Engineer: How does a small helical binder cover a greasy helix and neighbouring hydrophobic strands while accommodating the charges at their edge? The target is a DUF2490 domain-containing protein from Flavobacteriales.

Target sequence: MKSFKIFIIAFMCCSSMLFGQNTKENDLGAWYMYFYTTKIKNSAFSIQGDVQYRNFNTIGDLEQLLLRSAVTYSPKNTNVTLALGFANITTGVIGENDDTINENRIYQEGLLPQKVGERLYFTHRIRYEQRFIENQDFRTRIRYNMSLNVPLNKNKIEKNTLYAALYNEIFINGKKNIGNNRIVNVFDRNRFYVGLGYGITKKIRAQLGFMNQSTENAGKDQLQFSIHHSF

Starting minibinder: SEVEEMKEELRRLYEEVKDLALDDDAPDEEFYAKLDELVKAKHKADEMGNPELRRLMAEMFRESVYLLIKDVQESDQ

Here is the predicted structure of the unmutated complex.
């Protein structure tokens, strides 16, 4: 399978650009994620959400626990999906095993799928977040995610489809001053992901990949495992 | 320099692996054997931790993604 061989070359090249960095943050992180979506019967609305367990290291050392849920609206006359969601994030504090910082988010999102040719499945996502973080002033953030899924052995993503998955996401802070004499950049971070997915059933697919998260001052690599469940 | 030698080795191996991947007549065994050589060279390059080697790998990654997209589009037509 020519496409699979080309993808393997891309994957090897991507992992070298990440692991070859000479930084203090050489440990490979790991994110274990479950995403779900379910359609509200006889309507243009759905419920979606996710649970993410994010570690600083592959085996342990919790970085974040993220719980998210949203209601989506998909009008029949467009292929745009709109969402209004809520997230709770618990972040581990360095130096104290039991200490955490809590964040709540409210967000508005627009999602636009774009199929190019028969097998290039792009999705554009814009998200605007209101962030309520312990011991910080109110914050906002804009995110743009462009993802690409490429079925490698079939023309669409379904049961038994092997597919390449890529995305890039840029995060832009809504303001620089966040209280208590703290300043953040307008550019918050970028995420870049390369992975492989597989359709386990008509409703369940799994993905494994690498993601680099870059800020102005640092980069961090993560292994990402995710389950995507529609029901 | 050691870095320049590694760049030349990575470029050569990458081009050879790429050519085998794109050659419909090439045996899979040849592709995987050459890929193993590239992986070993990659591990050596990663241990060196040099920014120029990371940039080279980024260029190869970009080209590989382009080739994947192109191959998929050509197969669809």
């Amino acid at each position: 399978m020519k496409s699979f061989k080309i993808f393997i070359i891309a994957f090897m090249c991507c992992s070298s650009m990440l692991f070859g960095q000479n930084t203090k943050e050489n440990d490979l992180g790991a994110w274990y994620m479950y995403f779900y979506t379910t359609k509200i019967k006889n309507s243009a609305f759905s419920i979606q959400g996710d649970v993410q367990y994010r570690n600083f290291n592959t085996i342990g050392d919790l970085e974040q626990l993220l719980l998210r849920s949203a209601v989506t609206y998909s009008p029949k006359n467009t292929n745009v999906t709109l969402a209004l969601g809520f997230a709770n994030i618990t972040t581990g504090v360095i130096g104290e095993n039991d200490d955490t910082i809590n964040e709540n988010r409210i967000y508005q999102e627009g999602l636009l799928p774009q199929k190019v040719g028969e097998r290039l499945y792009f999705t554009h996502r814009i998200r605007y977040e209101q962030r309520f973080i312990e011991n910080q002033d109110f914050r906002t953030r804009i995110r743009y995610n462009m993802s690409l899924n490429v079925p490698l052995n079939k023309n669409k993503i379904e049961k038994n489809t092997l597919y390449a998955a890529l995305y890039n996401e840029i995060f832009i802070n809504g303001k620089k001053n966040i209280g208590n004499n703290r300043i953040v950049n307008v550019f918050d971070r970028n995420r870049f992901y390369v992975g492989l997915g597989y359709g386990i059933t008509k409703k369940i697919r799994a993905q494994l990949g690498f993601m680099n998260q870059s800020t102005e001052n640092a980069g961090k690599d993560q292994l990402q495992f995710s389950i995507h469940h529609s029901f | 320099s050691e870095v320049e030698e590694m760049k030349e080795e990575l470029r050569r191996l990458y081009e050879e692996v790429k050519d085998l991947a794109l050659d419909d007549d090439a045996p899979d065994e040849e592709f995987y054997a050459k890929l193993d050589e590239l992986v070993k060279a990659k591990h050596k390059a990663d241990e060196m931790g040099n920014p120029e080697l990371r940039r080279l790998m980024a260029e190869m990654f970009r080209e590989s993604v382009y080739l994947l997209i192109k191959d998929v589009q050509e197969s669809d037509q």

Analyst: Each substitution changes the binder and is judged against the best design so far, the reference. All structures and shifts in binding are computed, with no measurement to confirm them.

Engineer: What does p.Arg54Lys do in helix 3?

Analyst: Predicted affinity is about the same. The side chain stays positive, trading target Met17 and Gln21 for Gly20. The starting design remains the reference.

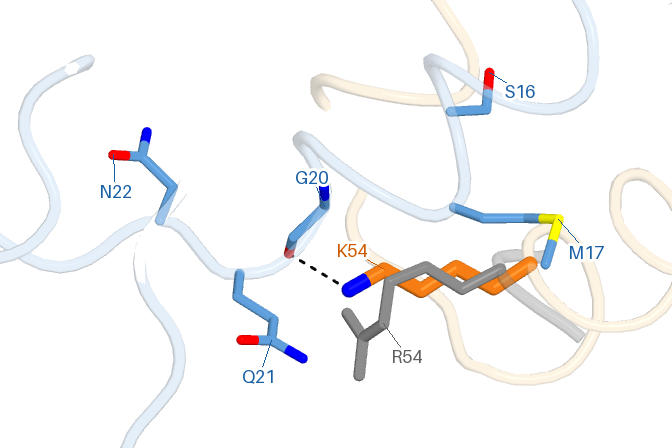
The p.Arg54Lys site, with the old side chain gray, the new one orange and target residues, including Met17, Gly20 and Gln21, blue. Only one of the repeated predictions is pictured each time, with dashes for its possible hydrogen bonds; the text follows the consensus of the predictions, so the two can differ.

Engineer: And p.Tyr14Glu + p.Leu22Ala + p.Asp46Leu?

Analyst: That is a poorer predicted binder, with no reliable placement. In helix 1, Tyr14 normally covers target Ile9 and Cys13, and Leu22 meets target Ile6. Losing that hydrophobic cover may hurt, though the effects are inseparable.

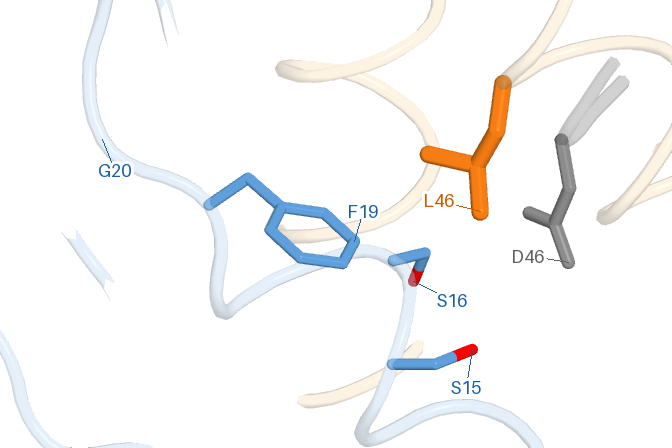
Substitution p.Asp46Leu beside target Ser16 and Phe19.

Engineer: What about p.Leu22Met + p.Asp71Glu?

Analyst: The modelled interaction gets stronger, and both enter the reference. Met22 still meets target Ile6, and Glu71 keeps target Lys2 and Ile6. Elsewhere, binder Ala21 reaches target Lys5, and binder Ser75 hydrogen-bonds to target Arg119. The longer side chains may let their neighbours settle better.

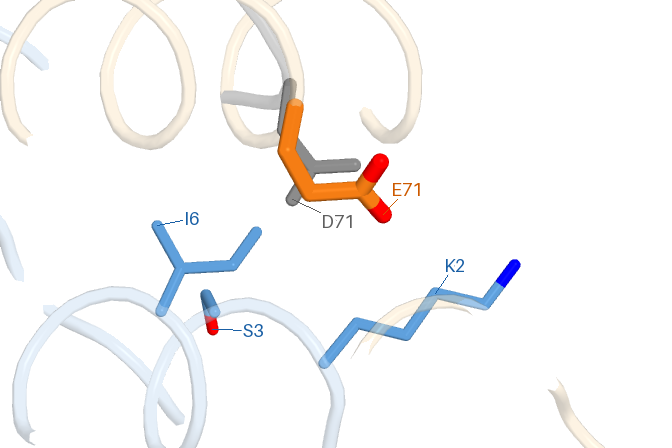
Substitution p.Asp71Glu with target Lys2, Ser3 and Ile6.

Engineer: In helix 2, p.Lys42Met + p.Asp46Asn?

Analyst: Predicted affinity is lower, so neither stays. Position 42 moves from target Met12 and Ser15 to Cys13 and Ser16, while Asn46 hydrogen-bonds to that serine's backbone. Farther away, helix 3 loses target Leu148 and Leu166, which may be the cost.

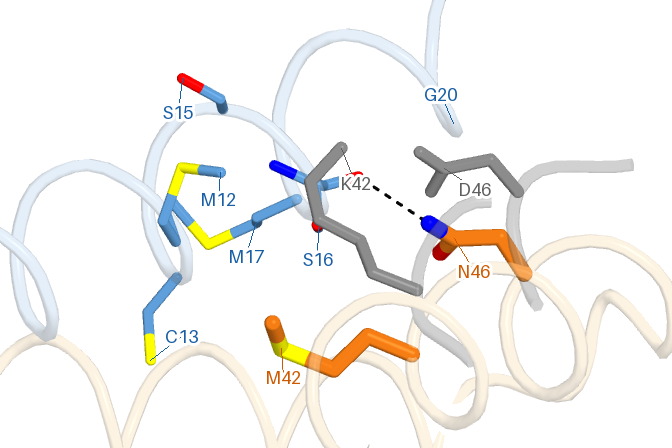
Substitutions p.Lys42Met + p.Asp46Asn near target Met12, Cys13 and Ser16.

Engineer: How does p.Val39Lys + p.Ala58Val + p.Lys70Glu fare?

Analyst: It is a better predicted binder and becomes the reference. The binder shifts, and where Ala58 only grazes target Met17, valine rests against both Met17 and Phe210. Lys39 loosens contact with target Met12, and position 70 has no lasting partner either way. Better hydrophobic filling at 58 is plausible, but this step does not isolate it.

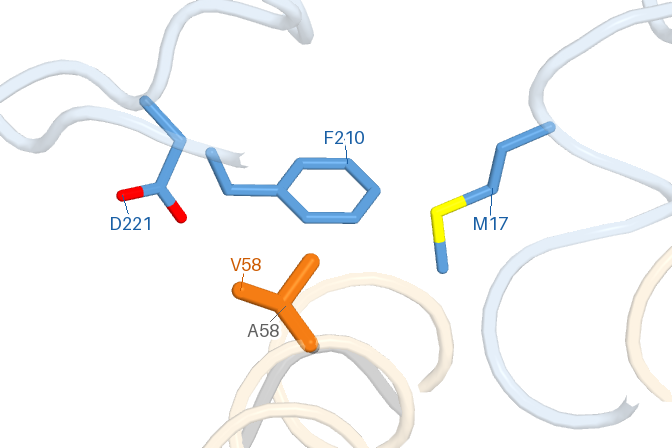
Substitution p.Ala58Val by target Met17 and Phe210, with the old binder overlaid on the new pose.

Engineer: What follows from p.Leu67Asp?

Analyst: Predicted affinity is far lower. Leucine lies against target Ile6, whereas aspartate scarcely reaches it, and the binder moves, separating its Val58 from target Phe210. A short, charged group probably suits this nonpolar neighbour poorly.

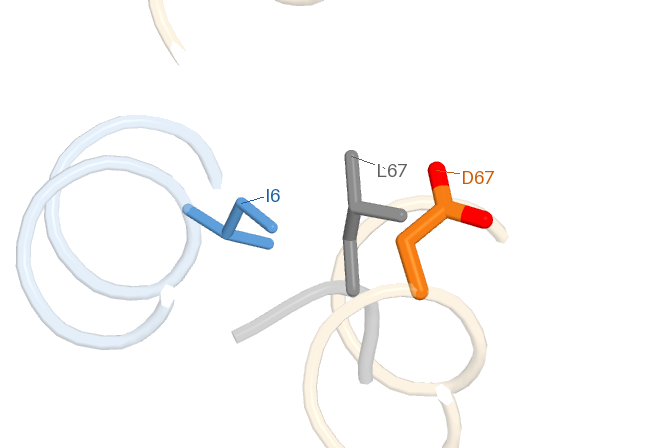
Substitution p.Leu67Asp next to target Ile6.

Engineer: Farther along helix 3, p.Leu68Pro + p.Val72Leu?

Analyst: The modelled interaction gets much weaker, and no dependable pose emerges. In the reference, Leu68 nestles among target Ser3, Ile6, Phe7 and Leu152, while Val72 meets target Arg119 and Leu152. Proline lacks the backbone hydrogen a helix needs and probably distorts it, though crowding by Leu72 could contribute.

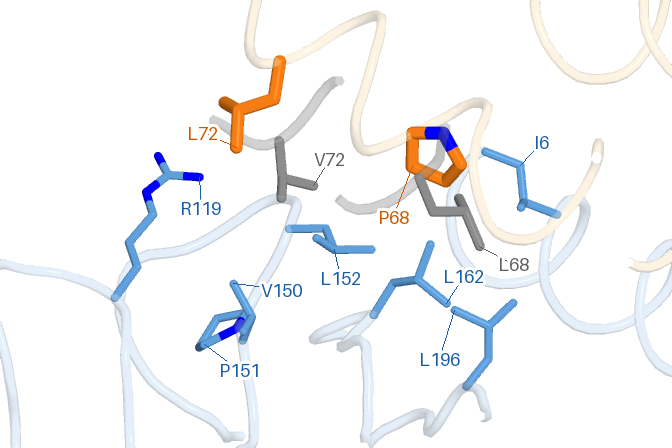
Substitutions p.Leu68Pro + p.Val72Leu among target Ile6, Arg119 and Leu152.

Engineer: And p.Arg55Ser + p.Val65Lys?

Analyst: This is a far poorer predicted binder, whose position is uncertain. Arg55 only brushes target Asp221, but Val65 sits on the target's strand residues Val194 and Leu196. Burying a charge there seems the likelier problem.

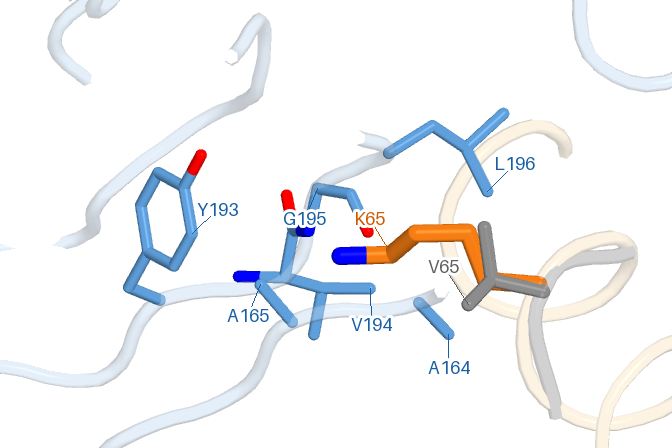
Substitution p.Val65Lys, placed on the earlier pose, near target Val194 and Leu196.

Engineer: What of p.Lys42Asn + p.Leu67Ile + p.Ile69Leu?

Analyst: Predicted affinity holds about level, and the reference stands. Asn42 keeps target Met12 but loses Cys13 and the Ser16 hydrogen bond. Ile67 retains target Ile6, and Leu69 adds target Leu166 to Val150 and Ala164. The hydrophobic swaps appear tolerated, although gains and losses may cancel.

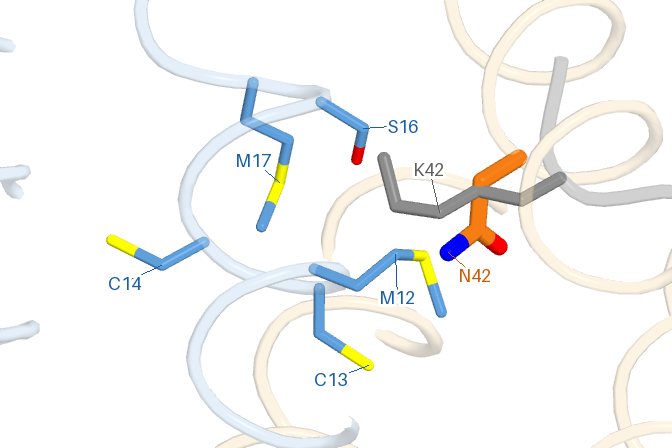
Substitution p.Lys42Asn facing target Met12, Cys13 and Ser16.

Engineer: What does p.Lys42Met do alone?

Analyst: Predicted affinity is higher, and methionine joins the reference. It gives up lysine's hydrogen bond to target Ser16 but lies along Met12, Cys13 and Ser16, plausibly covering them without burying a charge. Binder Tyr32, Leu35 and Lys39 also gain contacts on that helix. The earlier step with Met42 includes Asn46 and precedes the pose shift, and either could explain the opposite outcome.

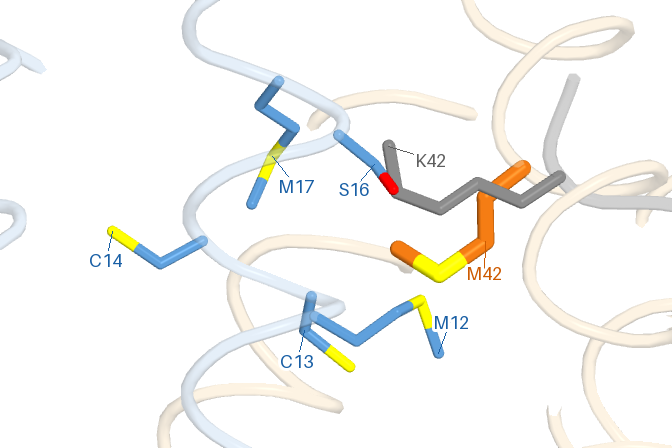
Substitution p.Lys42Met facing target Met12, Cys13 and Ser16.

Engineer: Next, p.Tyr32Met + p.Phe61Asn?

Analyst: The modelled interaction is far weaker. Position 32 lets go of target Ile8. Phe61 bridges the target's helix, at Ala10, Cys13 and Cys14, and its strands, including Val194, Leu196 and Phe210. In a shifted pose, Asn61 keeps the cysteines but trades the rest for Met17 and Phe192. It is probably too small and polar.

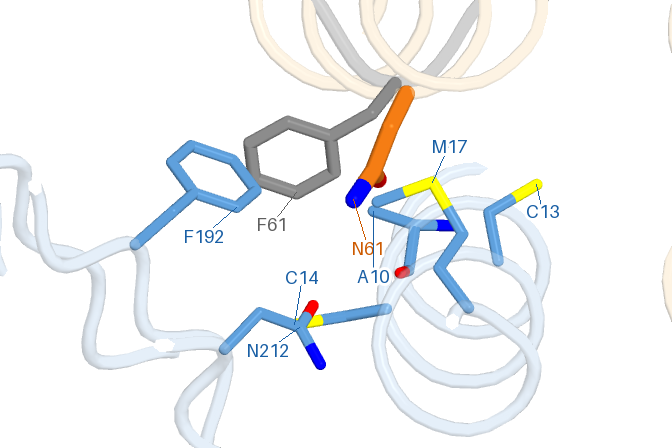
Substitution p.Phe61Asn near target Cys13, Cys14 and Phe192, with the old binder overlaid on the new pose.

Engineer: How about p.Glu47Asn + p.Val58Asn + p.Gln73Ile?

Analyst: It makes a much poorer predicted binder. Position 47 loses its backbone hydrogen bond to target Asn22, Asn58 keeps target Met17 but loses Phe210, and position 73 stays on target Leu120. That fits a hydrophobic preference at 58 without proving it.

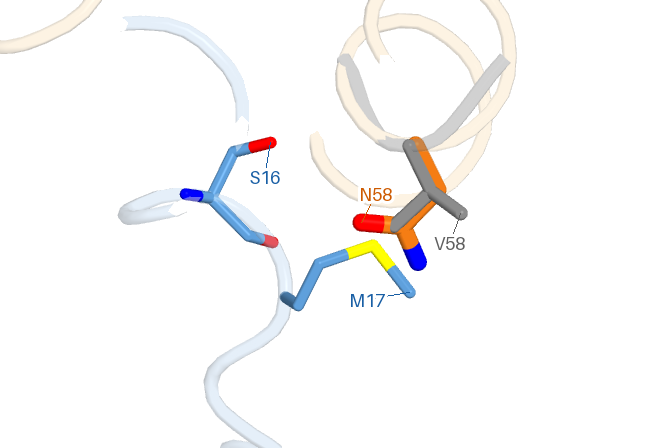
Substitution p.Val58Asn by target Ser16 and Met17, with the old binder overlaid on the new pose.

Engineer: And p.Glu63Asn?

Analyst: Predicted affinity is essentially unchanged, so glutamate stays. Neither side chain persistently engages the target, which probably explains the indifference.

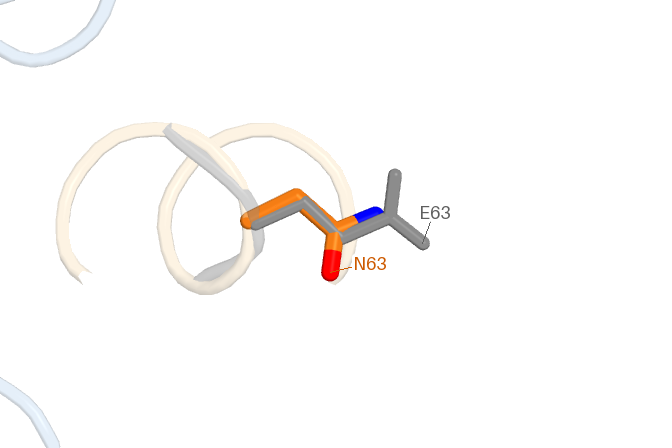
Substitution p.Glu63Asn, with no target residue near enough to draw.

Engineer: What happens with p.Phe61Met?

Analyst: Predicted affinity is much lower. Like asparagine, methionine touches target Cys13, Cys14, Met17 and Phe192 but misses Val194, Leu196 and Phe210. This step isolates position 61 and suggests that hydrophobicity is insufficient without the broad, rigid ring.

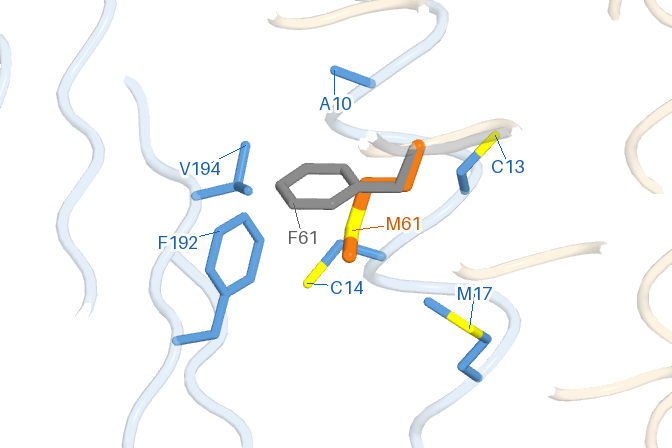
Substitution p.Phe61Met near target Cys13, Met17 and Phe192, with the old binder overlaid on the new pose.

Engineer: And p.Arg54Met?

Analyst: The modelled interaction is about as strong, and arginine stays. Methionine keeps target Leu28 and adds Met17 and Asn26 without evident benefit, so charge seems unimportant here.

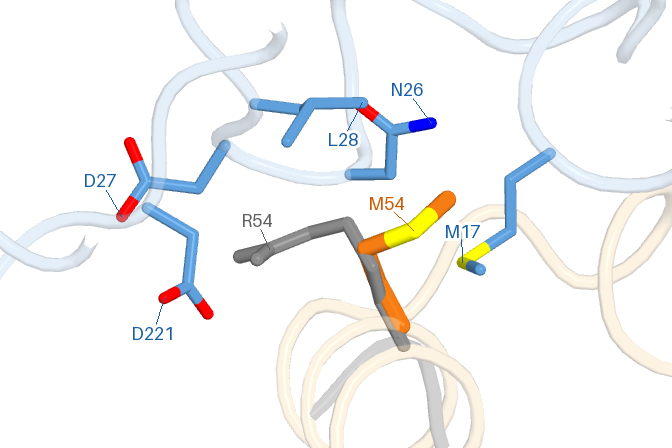
Substitution p.Arg54Met with target Met17, Asn26 and Leu28.

Engineer: Which design comes out best overall?

Analyst: The one carrying p.Leu22Met + p.Val39Lys + p.Lys42Met + p.Ala58Val + p.Lys70Glu + p.Asp71Glu. It is a far better predicted binder than the start, with a confidently modelled interface.

Final sequence: SEVEEMKEELRRLYEEVKDLAMDDDAPDEEFYAKLDELKKAMHKADEMGNPELRRLMVEMFRESVYLLIEEVQESDQ

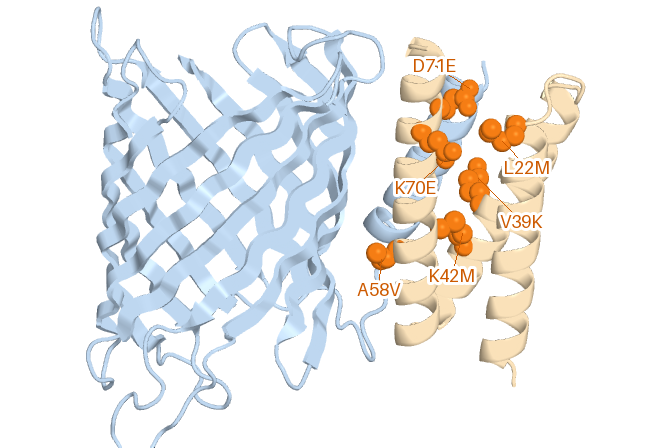
The final complex, with the target pale blue, the binder pale orange and side chains changed from the start as orange spheres.

Engineer: So what does this target want from a binder?

Analyst: The predictions favor a hydrophobic face on helix 3, centred on an aromatic Phe61 spanning the target's helix and strands, with aliphatic side chains at 58, 65, 67, 68 and 69. Binder Tyr14, Met22, Phe31 and Met42 cover the target helix. At the rim, binder Asp24, Asp28, Arg62 and Asp76 pair with target Lys2, Lys5, Asp221 and Arg119, respectively, although no step tests those salt bridges.

Binder positions 54 and 63 appear tolerant. The predictions argue against removing the ring at 61 or placing aspartate at 67 and, less directly, against a polar residue at 58, a charge at 65 or proline within helix 3.